Scientist: The target is a NAC domain-containing protein from Citrus, possibly just one domain of it: MQEHRPFLPHGFQFRPSDEELIEHYLKKKVSGIFIPLAEYFIRDCNLYQEKPSEIWDSHGGPFLNADEDLYFFTQLKKKSSKGSRIDRKVGSSCGTWQGEDAGKDIVSGQSKIKIGSKKRFRYEKQGCEDHGAWIMHEYTLHMPKNRATNYVLCRLRKNRPTGHDI

The starting design is an 87-residue minibinder: MSESEALIEALKGVSTSEIRRFLKLLLDKAKEEGDEELIKQVKEIRDLLDRAEANGGDSELMDEAYEKMRKLMSTFNFRPPGWKEEQ

Computed backbone of the complex, before any changes:
């Protein structure tokens, strides 16, 4: 099975901005609003079930250009029912997604109001080729407390030595 | 160069047959979902391409088709390689 955007015209890539990821995709996903073609570019995937190299290989990552990313919706899970901490372990004995920054507010260019945030993670598993080799950005929707969701949008890429992703 | 100009230049590098293939797939999806506005938009672009072909590749008809394609590509967040989304 080869899922690598077969209908895009030559010379085009799926490249949404941070604002578009939140407003055009994540917000609509949470609201149950249909998004044409989104199923080809943002898949439901349990980011915490498999190590990132396996997710990459099974979702067409090897067919992407070096500056392209994979996108999926995933649901965060808490470490416990009583706390607010999120469990980002990968599988029962695999690595973890370790936070690299404090997060960054995403503001609508139109309304100038916070619409969500993104946070950068690095995959960590000592003694594994995947250790430090994968970056994930997790996008969260800004919601009133009584409408909170554990749905997030994740952007997955291979870790690049240049640091252009800041 | 503006994003609009970059999209137009990228579209001019795509064969008409590939544009029609994309439009066919998009039309099929729009019909499956009952998206009448998208159906209308796709048919308008297809009709412009047909008319341009019937008139020897008429540049005004092609320019109009490219502008409608640009808007469509922008709606789906499709962009040429090297486009920088952080502003």
């Amino acid at each position: 099975m080869q899922e690598h955007r077969p209908f895009l015209p030559h010379g085009f890539q799926f490249r949404p901005s941070d604002e578009e990821l939140i407003e055009h995709y994540l917000k609509k996903k949470v609201s149950g609003i249909f998004i044409p073609l989104a199923e080809y570019f943002i898949r439901d995937c349990n980011l915490y079930q498999e190590k990132p190299s396996e997710i990459w290989d099974s979702h067409g990552g090897p067919f992407l250009n070096a500056d392209e990313d994979l996108y999926f919706f995933t649901q965060l899970k808490k470490k416990s029912s009583k706390g607010s901490r999120i469990d980002r372990k990968v599988g029962s004995s695999c690595g973890t997604w370790q936070g690299e920054d404090a997060g960054k507010d995403i503001v609508s260019g139109q309304s100038k109001i916070k619409i969500g945030s993104k946070k950068r993670f690095r995959y960590e598993k000592q003694g594994c080729e995947d250790h430090g080799a994968w970056i994930m950005h997790e996008y969260t929707l800004h919601m009133p407390k009584n409408r909170a969701t554990n749905y997030v949008l994740c952007r997955l890429r291979k870790n690049r030595p240049t640091g252009h992703d800041i | 160069m503006s994003e609009s100009e970059a999209l137009i230049e990228a579209l001019k590098g795509v064969s008409t047959s590939e544009i029609r293939r994309f439009l066919k797939l998009l039309l099929d999806k729009a019909k499956e979902e009952g998206d009448e506005e998208l159906i209308k938009q796709v048919k308008e672009i297809r009709d412009l391409l047909d008319r341009a072909e019937a008139n020897g590749g008429d540049s005004e008809l092609m320019d109009e088709a490219y502008e409608k394609m640009r808007k469509l590509m922008s709606t789906f967040n499709f962009r040429p390689p090297g486009w920088k989304e952080e502003q």

How does it sit?

Colleague: Binder helices cover a target loop running from Pro6 to Phe12 and reach the target's Leu37. The binder's tail, from Asn77 onward, lies along the target's Gln13 to Ser17. All structures and binding changes here are computed predictions, with nothing measured.

Scientist: After Leu11Phe/Asn77Arg in the binder, does predicted binding go down?

Colleague: Yes, sharply. Phe11 touches the target's Phe12, as leucine did. In the tail, Asn77 paired backbone to backbone with the target's Arg15, lay against Pro16 and hydrogen-bonded to Tyr25. Arg77 gives these up, though it gains a salt bridge to Glu20 and touches His24. Losing the backbone pairing may be the cost, but this step doesn't separate the swaps.

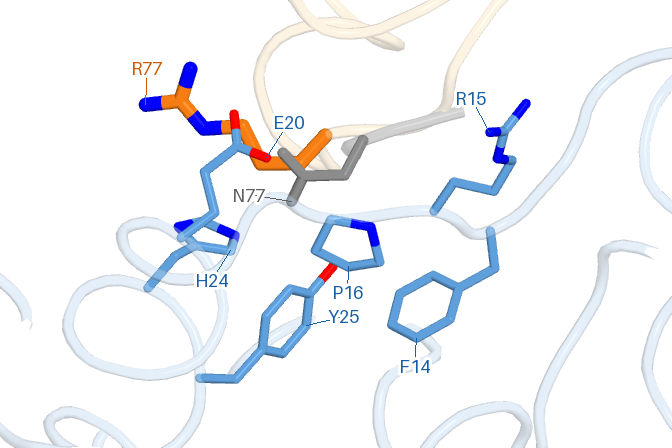
Asn77Arg, with the old side chain gray, the new one orange, and target residues including Arg15, Glu20 and Tyr25 blue. In every panel, a dashed line is a polar contact in that particular model; the text follows the consensus of the predictions, so the two can differ.

Scientist: With Phe22Tyr/Glu86Arg, does the binder bind more or less avidly?

Colleague: Far less avidly, the prediction suggests, and no reliable pose emerges. Phe22, on the second helix, rested against the target's Phe7 and Pro9, a greasy patch that may not welcome a hydroxyl. Glu86, in the tail, had no lasting contact. Either swap could be responsible.

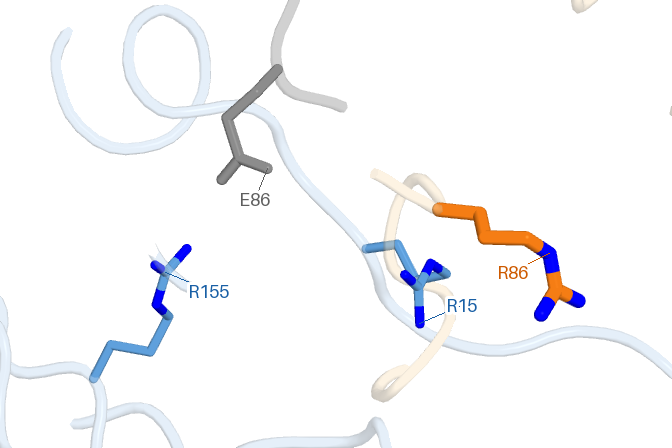
Glu86Arg overlaid on the earlier pose, with target Arg15 and Arg155.

Scientist: Suppose we introduce Leu7Thr/Asp28Lys. What happens to binding?

Colleague: Predicted binding increases, and this becomes the incumbent, the design to beat. On the first helix, the smaller Thr7 still meets the target's Phe12. Position 28, on the second helix, has no consistent contact before or after. The binder's Pro80 now also touches Phe12, but the contacts don't clearly explain the gain.

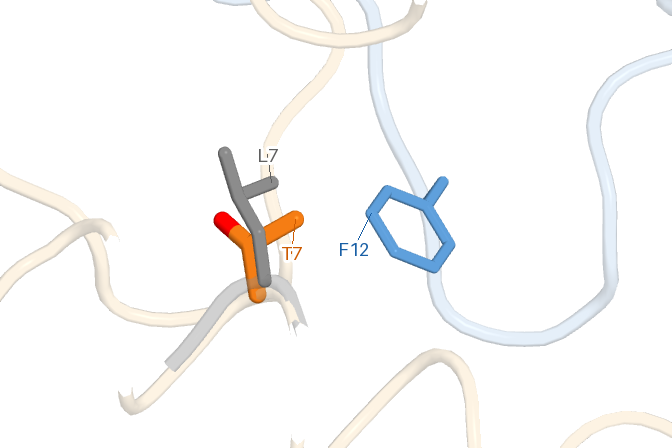
Leu7Thr beside target Phe12.

Scientist: True or false: the Glu18Leu variant binds less tightly than the incumbent.

Colleague: True, it is predicted to bind much less tightly, with no dependable pose. Glu18, on the binder's second helix, lay against the target's Pro9 and His10 and hydrogen-bonded to the His10 backbone. Leucine's side chain cannot make that bond, so the spot probably needs a polar tip.

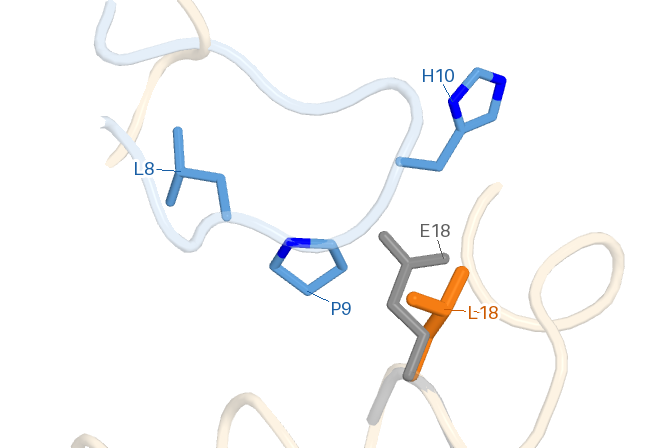
Glu18Leu overlaid on the earlier pose, with target Leu8, Pro9 and His10.

Scientist: Would Trp83Tyr make a stronger or weaker binder?

Colleague: Neither; it is predicted to be comparable, so the incumbent stays. This tail residue keeps its backbone hydrogen bond to the target's Arg15, while the smaller ring loses tryptophan's contact with Arg15 and Ser17. That packing apparently contributes little.

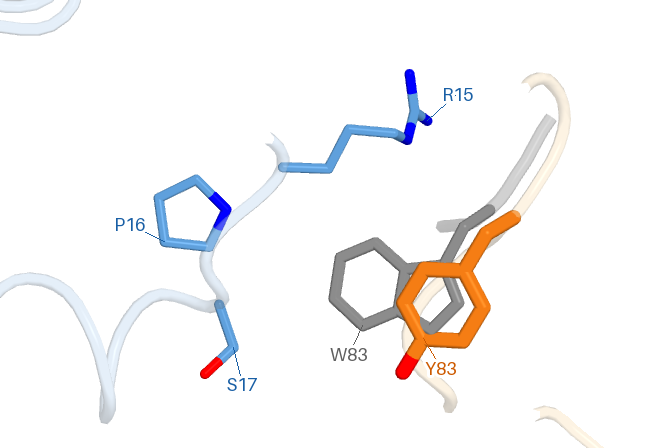
Trp83Tyr with target Arg15, Pro16 and Ser17.

Scientist: Does binding drop after Met73Pro/Arg79His?

Colleague: Yes, steeply in the prediction, and the pose becomes uncertain. Met73 covered the target's Pro9 and Phe12 from the fourth helix, which proline could distort. Arg79, in the tail, paired with the backbone of the target's Gln13, hydrogen-bonded to the Arg15 backbone and formed a salt bridge with Glu20. Histidine is shorter and mostly neutral, so both swaps are plausible causes.

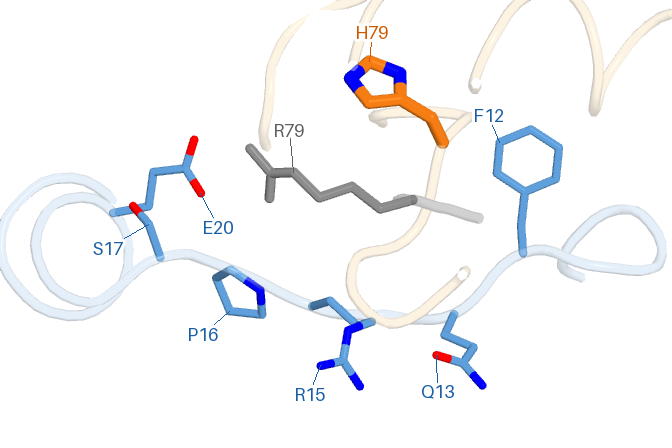
Arg79His overlaid on the earlier pose, with target Gln13, Arg15 and Glu20.

Scientist: Is binding more or less avid with Glu85Arg?

Colleague: Much less avid, going by the prediction, which settles on no trustworthy pose. The tail's Glu85 touched the target's Ser17 and Asp18 and hydrogen-bonded to the Asp18 backbone. With like charges so close, a reversal might look attractive. But that backbone site lies at the start of a target helix, where exposed amide groups tend to favor an acceptor such as glutamate.

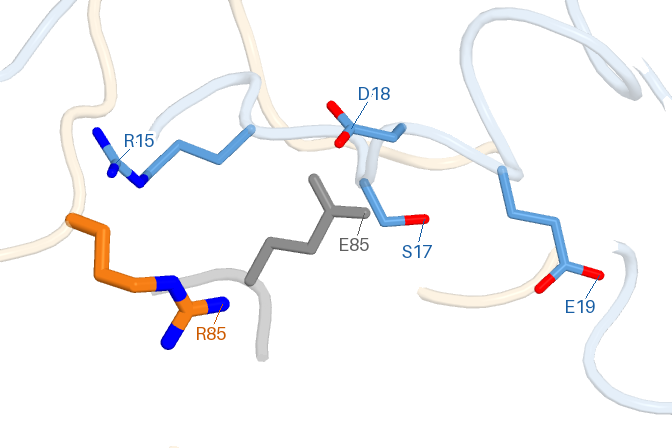
Glu85Arg overlaid on the earlier pose, with target Ser17, Asp18 and Glu19.

Scientist: What happens to binding if Glu18Met/Phe78Tyr goes in?

Colleague: Predicted binding falls heavily, leaving no credible pose. Methionine, like leucine, lacks the tip that bonded to the target's His10. The tail's Phe78 sat among the target's Leu8, Phe14, Leu37 and Phe41, where a hydroxyl may be hard to bury. The change at 18 might suffice by itself, so tyrosine's share is unknown.

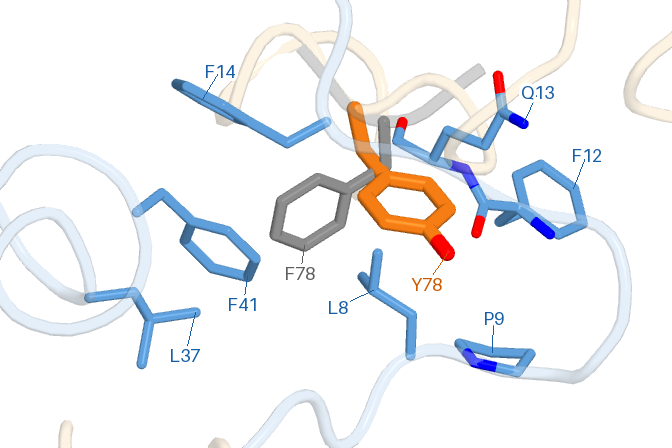
Phe78Tyr overlaid on the earlier pose, with target Leu8, Phe14, Leu37 and Phe41.

Scientist: True or false: Arg79Leu binds less tightly than the incumbent.

Colleague: True, and by a wide predicted margin, with the placement unresolved. Here position 79 changes alone. Leucine could in principle keep the backbone pairing with the target's Gln13, but it offers no charge for Glu20. Arginine's long, polar side chain therefore seems important.

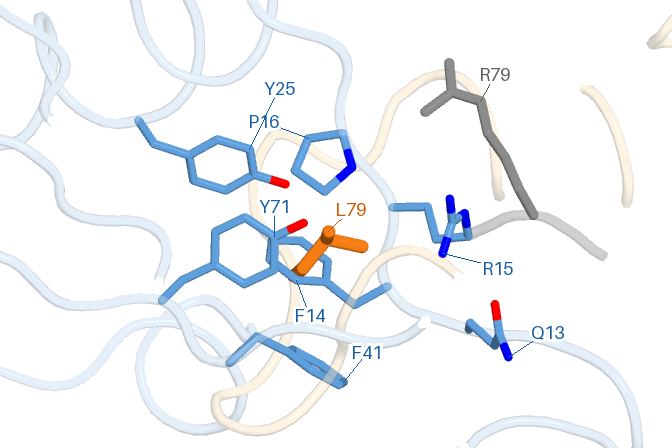
Arg79Leu overlaid on the earlier pose, with target Gln13, Arg15 and Pro16.

Scientist: Would you call Glu85Lys stronger or weaker?

Colleague: Far weaker, as modelled. The pose shifts, and Lys85 leaves the target's Ser17 and Asp18, only grazing Gly11 and Phe12. The binder's Glu18 also loses His10. Like arginine, lysine cannot accept the backbone hydrogen bond, which may be what holds the tail in place.

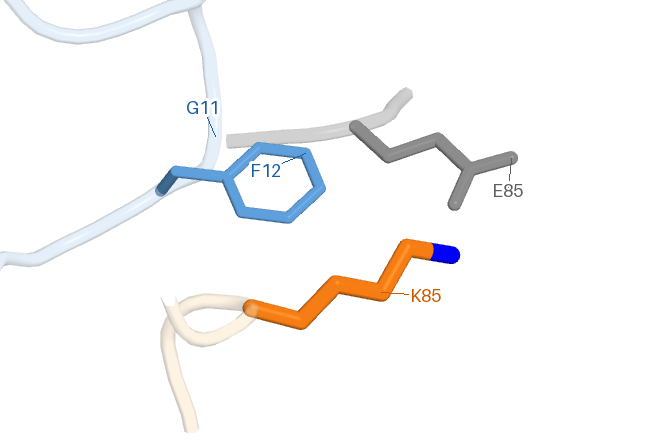
Glu85Lys with the old binder overlaid on the new pose, near target Gly11 and Phe12.

Scientist: After Leu11Asn/Glu18Gln, does binding go down?

Colleague: Yes, predicted binding drops a long way, and the binder shifts. Gln18 keeps the bond to the target's His10 backbone, though it no longer packs against that residue. Polar Asn11 scarcely reaches the target's Phe12, and the binder's Thr7 and Ala10 lose that ring too. The first helix may need a greasy residue at 11, although losing the charge at 18 could also matter.

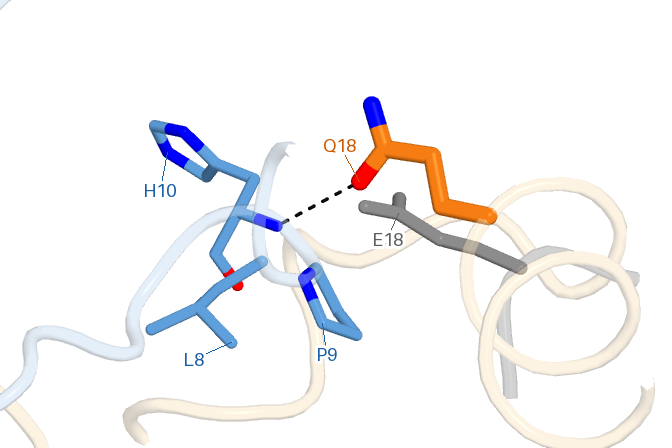
Glu18Gln with target Leu8, Pro9 and His10.

Scientist: And with Phe76Tyr/Glu85Gln, more or less avidly?

Colleague: Less avidly, by the prediction. At the end of the fourth helix, Tyr76 keeps a backbone bond to the target's Tyr25 and contact with Pro36, but loses Leu37, as does the binder's Phe78. Gln85 merely brushes the target's Arg15 to Ser17 and drops the Asp18 bond. That fits a preference for glutamate, but either swap may contribute.

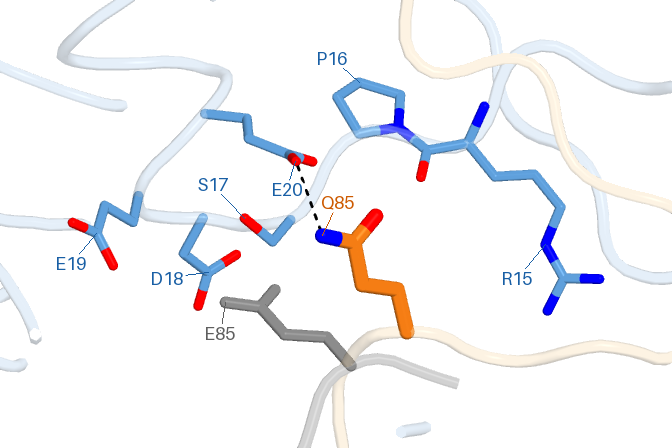
Glu85Gln with target residues Arg15 through Glu20.

Scientist: Say we introduce Asn77His. What does binding do?

Colleague: It is predicted to rise, giving a new incumbent. His77 keeps the backbone pairing with the target's Arg15, the hydrogen bond to Tyr25 and contact with Pro16 and Glu20. It gives up a hydrogen bond to Glu20 and adds packing against His24. Arginine reached His24 too, so the likely advantage is a compact polar ring that does so while preserving the Arg15 and Tyr25 bonds.

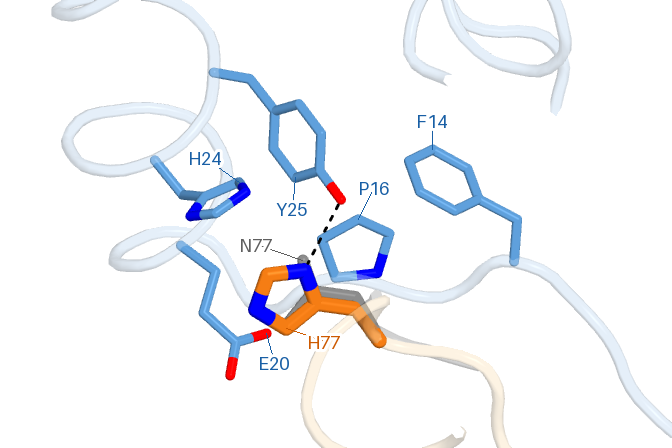
Asn77His with target Pro16, Glu20, His24 and Tyr25.

Scientist: True or false: Leu25Ile/Lys29Phe binds less tightly than the incumbent.

Colleague: False; it is expected to bind more tightly, and takes over. Both sit on the second helix. Lys29 touched the target's Leu37 and hydrogen-bonded to Tyr40, whereas Phe29 lies against Pro6 and Tyr40, and the binder's Glu32 now bonds to Tyr40. Ile25 only skims the target's Phe7, which leucine packed against. An aromatic ring against other rings is a plausible source of the gain, but neither swap appears alone.

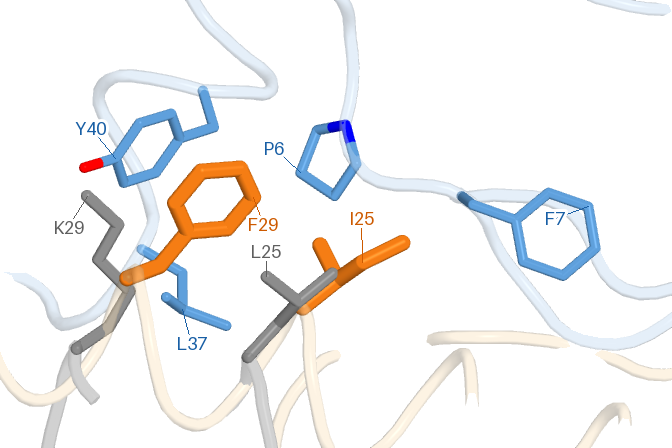
Leu25Ile and Lys29Phe with target Pro6, Phe7, Leu37 and Tyr40.

Scientist: Does Ile25Thr/Pro80Phe give a stronger or weaker binder?

Colleague: Neither; predicted binding is about level, and the incumbent stands. Thr25 touches the target's Phe7 and hydrogen-bonds to its backbone. In the tail, Phe80 keeps proline's contact with the target's Phe12 and adds Gly11. Meanwhile the binder's Leu26 loses Leu37 and its Trp83 loses Arg15, so gains and losses may cancel.

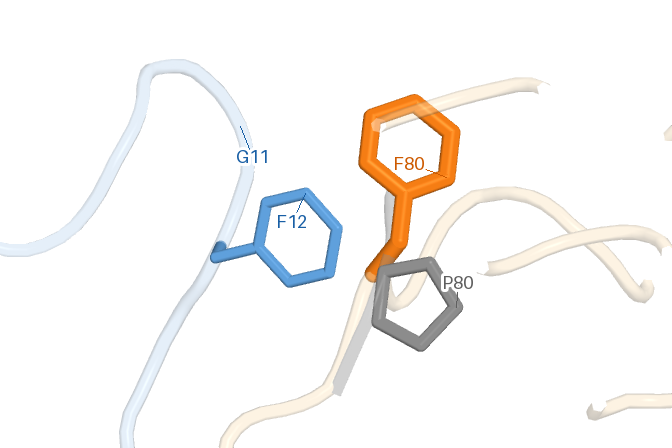
Pro80Phe with target Gly11 and Phe12.

Scientist: Where does that leave the design?

Colleague: The best carries Leu7Thr/Leu25Ile/Asp28Lys/Lys29Phe/Asn77His. It has a confidently modelled interface and is predicted to bind far better than the start. Its sequence is: MSESEATIEALKGVSTSEIRRFLKILLKFAKEEGDEELIKQVKEIRDLLDRAEANGGDSELMDEAYEKMRKLMSTFHFRPPGWKEEQ

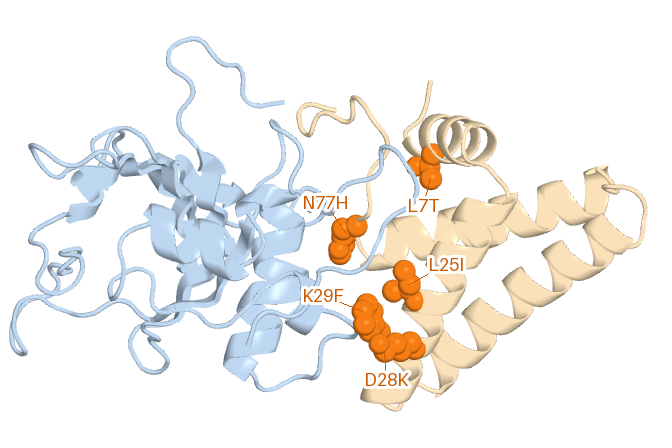
The final complex, with the target pale blue, the binder pale orange and side chains changed from the start as orange spheres.

Scientist: What does this target want from a binder?

Colleague: The predictions favor a tail that pairs with the target's backbone at Gln13 and Arg15. That tail does best with histidine at 77, arginine at 79 facing the target's Glu20, and glutamate at 85 meeting the Asp18 backbone. On the second helix, they favor glutamate at 18 for the target's His10 backbone.

Around these polar anchors, they favor greasy cover from the binder's Leu11, Phe22, Phe29, Met73, Phe76 and Phe78, though that evidence comes from paired swaps. Position 83 accepts tyrosine, and 25 and 80 appear tolerant. Avoid nonpolar residues at 18 or 79 and positive charge at 85, and be wary of arginine at 77, proline at 73 and added hydroxyls at 22, 76 or 78.